A tryptophan stands out in a loop beside the mostly helical binding site of this target, a DUF4238 domain-containing protein from Pseudomonas. The starting design, an 85-residue minibinder, meets the site with a helix, several strands and their loops. Every structure and effect on binding described here is computed, not measured.

Target sequence: MSEPIYHHYVSAGYLRGFAKSGKHDVVHCIDLDVKKGFPQSVKKVAGEDHFNRLHGHPDPNVLEKAYAAEVEAPGIAAIKNVSEVGNFSNAQDRETVLLLFSLFAARNPRDRLSLETTVQSLNKVLIASALGPEGLKSSEALAALEMNSSKHAYMELDLIRDIHKCLLDRKWRFLQASDDSPGFVTSDYPVNIIPHPSRPTDGFWLDDGQRYKREGWKSPCPYLPAP

Starting binder: MKRKFKMKIKIKGLDGNAKADAIAKYDGKLIPITLTVYMEDGKIKARAESENGEVEAELPTKDPSIAKFALKFVARMSNLADDDD

All replacements are in the binder, and all residues numbered above 100 belong to the target.

## Design 1

Scoring K12→R, F69→R and M77→L suggests binding about equal to that of the start, which is kept. On the binder helix, F69 lies against target L115, M155, D158 and L159, whereas arginine keeps both leucines and forms a salt bridge with D111. Nearby, L77 trades Y154 for M155, while strand position 12 stays off the interface.

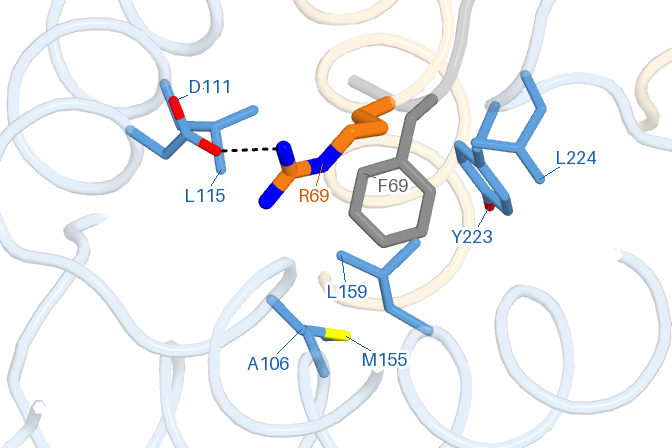
F69→R near target D111, L115, M155 and L159, with the old side chain gray, the new one orange and target residues blue. Each close-up shows one of several predicted models, with close polar atoms joined by dashes; the description keeps to bonds found in a majority of the models.

## Design 2

The sequence containing N17→I, V55→L and K68→A is predicted to bind about as tightly as the start, which again stays. Strand residue 55 keeps target V125 and A128 but leaves S129, and position 17 makes no lasting contact either way. Shortening helix residue K68 removes its contact with W205, which therefore seems dispensable.

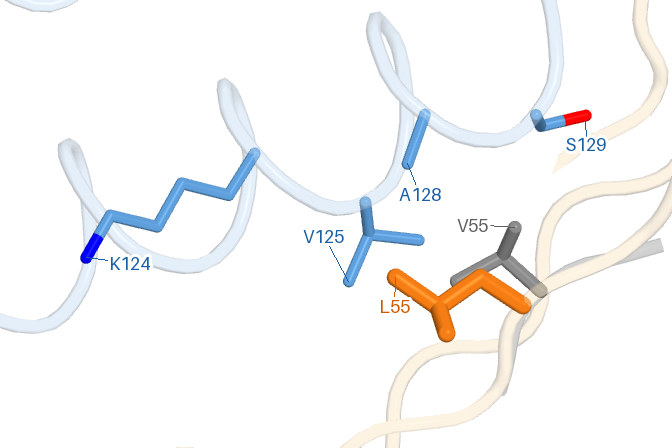
V55→L beside target V125, A128 and S129.

## Design 3

It seems that F69→R and S78→Y, placed in the starting helix, favor predicted binding, making this the best design so far. R69 exchanges much of the phenylalanine's packing for a salt bridge with target D111. Where serine only grazes L145, the longer tyrosine rests against it and hydrogen-bonds to N123. Design 1 also carries R69 without a gain, hinting that Y78 contributes, but neither replacement is tested alone.

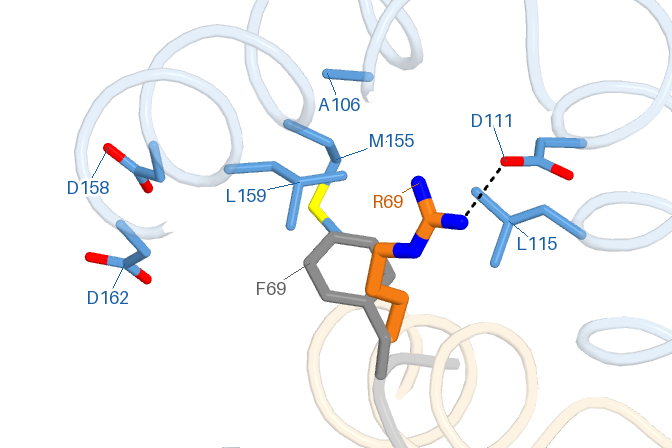
F69→R among target D111, L115, D158 and L159.

## Design 4

For predicted binding, N52→P, P60→S and R69→I are harmful, so design 3 stands. Isoleucine lies against target L115, M155 and L159 but cannot pair with D111. In the loops, P52 loses the asparagine's hydrogen bond to the A130 backbone, and S60 trades packing for a hydrogen bond to T117. Backbone bonds to S129 also disappear, so lost polar pairing may explain the decline.

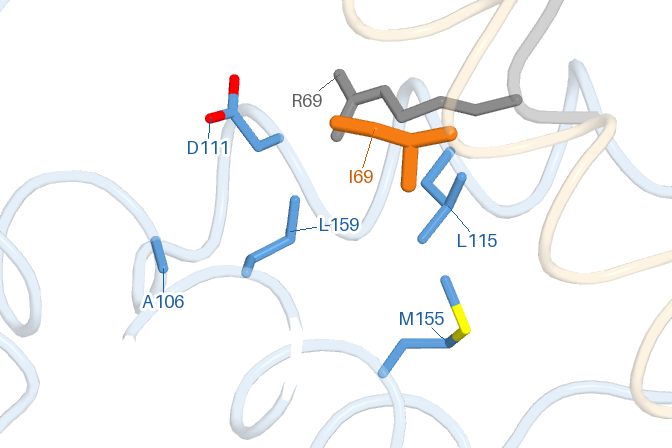
R69→I with target D111, L115, M155 and L159.

## Design 5

Introduce L71→N and Y78→H and what you get is no real shift in modelled binding, leaving design 3 in place. Helix position 71 only brushes target L122 in either form. Histidine preserves the hydrogen bond to N123 but gives up L145, suggesting that a smaller polar ring can serve here.

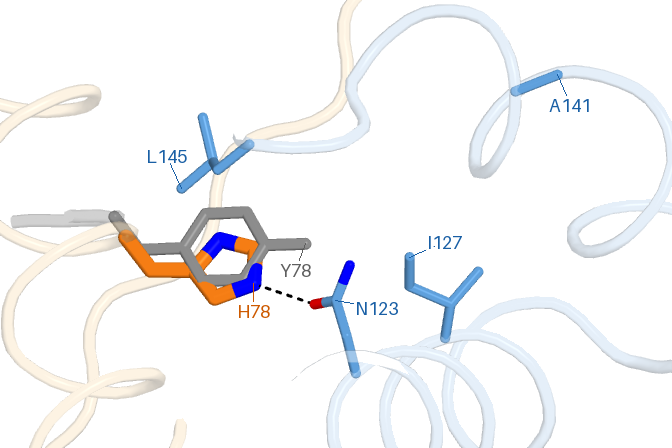
Y78→H near target N123 and L145.

## Design 6

The predicted affinity conferred by A24→K and L59→Y roughly equals that of design 3, and neither is adopted. The longer K24 reaches from its strand to target A130, which alanine scarcely meets. In the loop, Y59 covers T118 and L122 just as leucine does, perhaps explaining the tolerance despite a shifted pose.

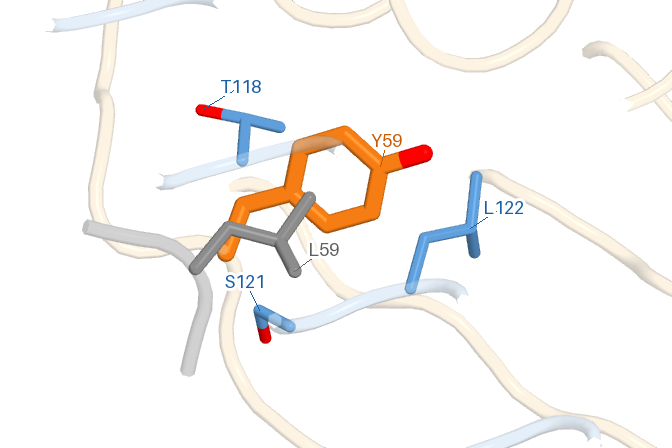
L59→Y beside target T118, S121 and L122.

## Design 7

Scoring A70→K and R76→V suggests far poorer binding than design 3. The small A70 sits between the binder helix and target T118 and V119. Lysine reaches L115 as well, but probably brings too much bulk and charge into a close fit. Farther along the helix, V76 touches M155 and forfeits the salt bridge to D158, so either replacement could be costly.

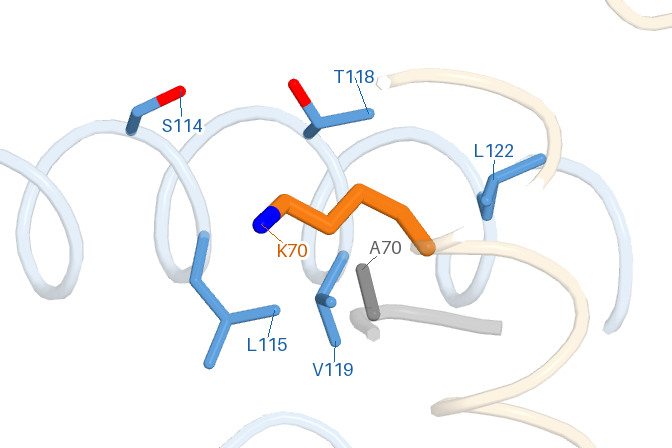
A70→K among target L115, T118 and V119.

## Design 8

The sequence containing A70→W and R76→Y is expected to bind far more loosely than design 3. W70 meets target L115 and T118 but loses V119, while Y76 cannot keep the D158 salt bridge. The pose moves and binder L59 and T61 leave T118, as though the large ring wedges the surfaces apart.

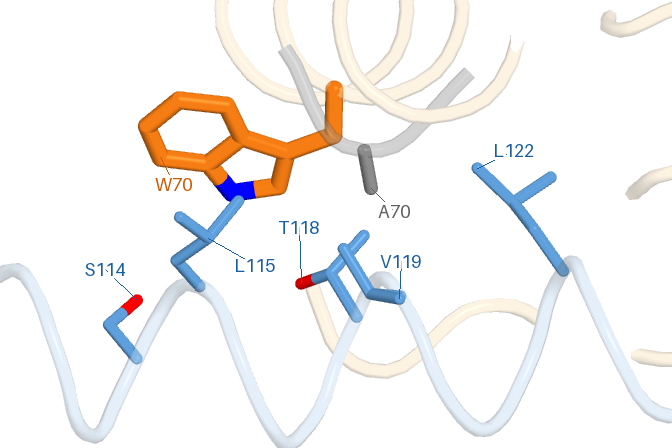
A70→W with target L115, T118 and V119.

## Design 9

It seems that G16→Y, Y26→H and Y78→L, placed in design 3, matter little for computed binding, and they are not retained. Loop residue 16 loses a backbone hydrogen bond to target W205, while strand residue 26 still meets L131. L78 keeps L145 without bonding to N123. Together with design 5, this suggests that either interaction may suffice at position 78.

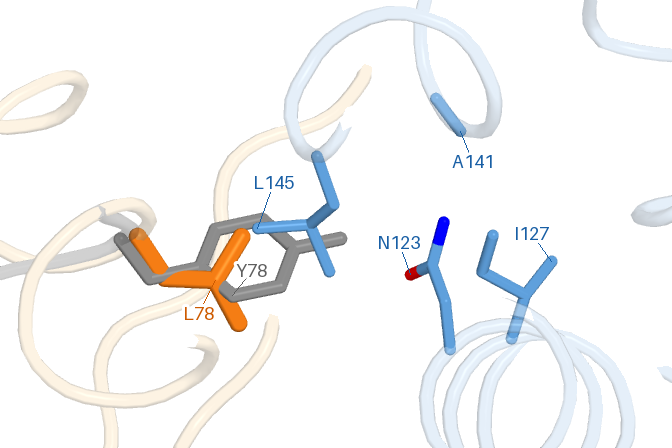
Y78→L near target N123 and L145.

## Design 10

For modelled binding, L59→Y and A70→W are very harmful relative to design 3. In the shifted pose, Y59 leaves target T118 and L122, and W70 retains only T118. Since Y59 is tolerated in design 6 and R76 is unchanged here, bulk at position 70 is the likeliest cause.

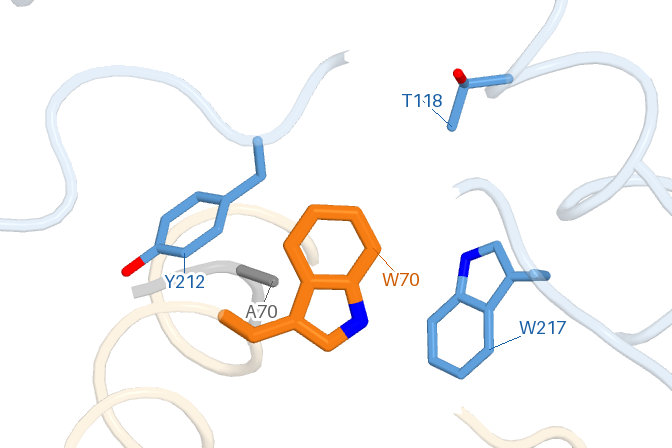
A70→W, with the old binder laid onto the new pose, and target T118, Y212 and W217.

## Design 11

Introduce I9→R, G13→D and P64→F and what you get is a predicted improvement over design 3, so this becomes the best design so far. Early in the binder helix, P64 touches target G203 and W205, whereas F64 lies against T201. The pose shifts, bringing binder M39 onto P200 and drawing F5 off I127 and L131. Neither loop residue R9 nor strand residue D13 holds a steady contact, so the new fit against the target loop is a plausible, unproven source of the gain.

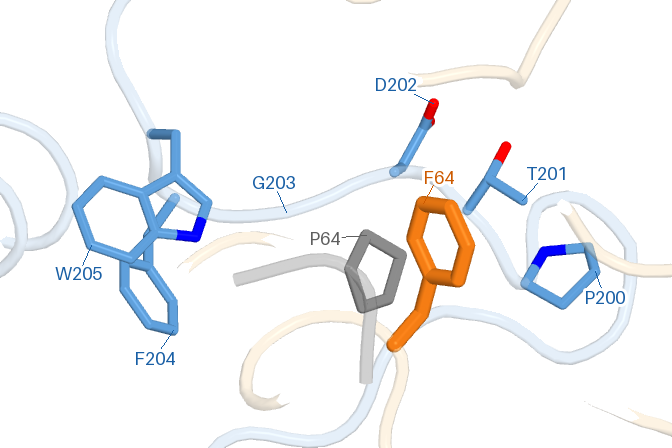
P64→F beside target P200, T201, G203 and W205.

## Design 12

The computed affinity conferred by K6→E, A70→G and V74→A trails far behind that of design 11. Glycine gives up alanine's packing against target T118 and V119, and A74 falls short of L122 and L145. Loop position 6 stays out of contact. Lost hydrophobic packing probably matters, and glycine may also loosen the helix.

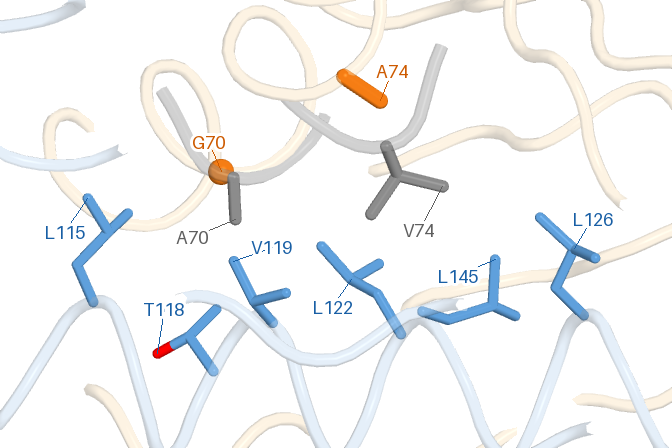
A70→G and V74→A with target T118, V119, L122 and L145.

## Design 13

Scoring V55→M and A70→K suggests much poorer binding than design 11. Strand residue M55 keeps target V125 and A128 but loses S129, while K70 leaves V119 and hydrogen-bonds to S114. The binder adopts a different pose, consistent with lysine not fitting the space that alanine occupies.

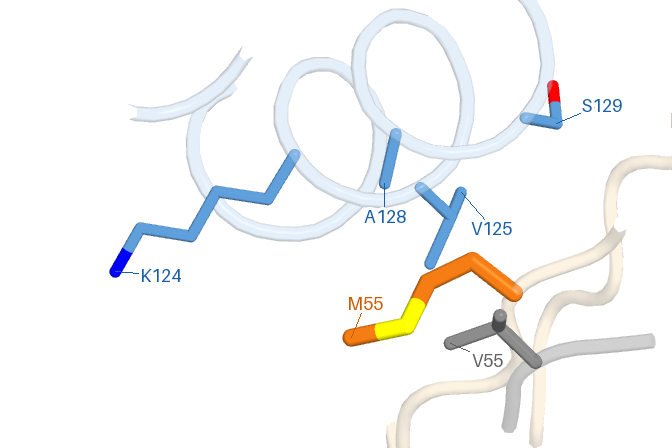
V55→M beside target V125, A128 and S129.

## Design 14

The sequence containing R9→P and K72→R is predicted to bind about as tightly as design 11, which is kept. Loop position 9 remains off the interface. On the helix, R72 still lies against target M155 but lacks lysine's salt bridge to D158, perhaps affordable because binder R76 also pairs with that aspartate.

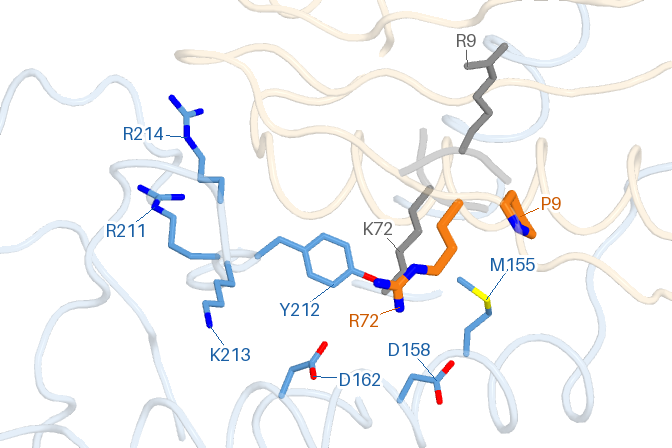
K72→R and R9→P, shown with target M155, D158, D162 and R214.

## Design 15

It seems that T61→I and F73→H, placed in design 11, are unfavorable to predicted binding, and both are dropped. Loop residue 61 only skims target S114 and T118 either way. On the helix, H73 keeps V119, M147 and M155 but loses K151. Its more polar ring may suit this greasy patch less well, though binder P60 also slips off T118 and S121.

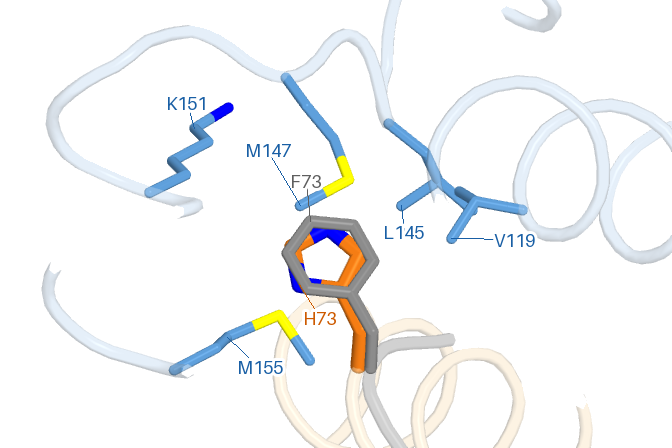
F73→H among target V119, M147, K151 and M155.

## What the target favors

Design 11 is the best overall, with predicted binding far better than the start. It carries I9→R, G13→D, P64→F, F69→R and S78→Y.

Final binder: MKRKFKMKRKIKDLDGNAKADAIAKYDGKLIPITLTVYMEDGKIKARAESENGEVEAELPTKDFSIAKRALKFVARMYNLADDDD

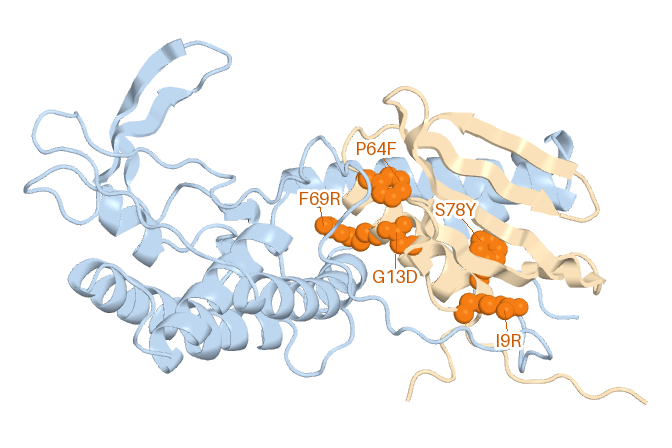
The final complex, with the target pale blue, the binder pale orange and side chains that differ from the start as orange spheres.

The predictions favor a binder helix fitted closely against target T118, V119 and L122, with alanine at position 70. Every design placing lysine, tryptophan or glycine there fares far worse, although each includes other replacements. Around it, they favor hydrophobic V74 against L122 and L145, and aromatic F73 against M147 and M155.

At the edges, the favored design offers positive charge, with R69 facing target D111 and K72 and R76 facing D158. Position 78 appears to need enough reach to meet N123 or L145, and hydrophobic F64 and M39 cover the target loop at P200 and T201. Binder I31, I33, L35 and V55 supply nonpolar packing along V125 to A130, while A48, S50, N52 and G53 hydrogen-bond to S129 or A130. The predictions favor preserving that network and avoiding bulk or glycine at 70, with more tentative warnings against polarity at 73 and a smaller side chain at 74.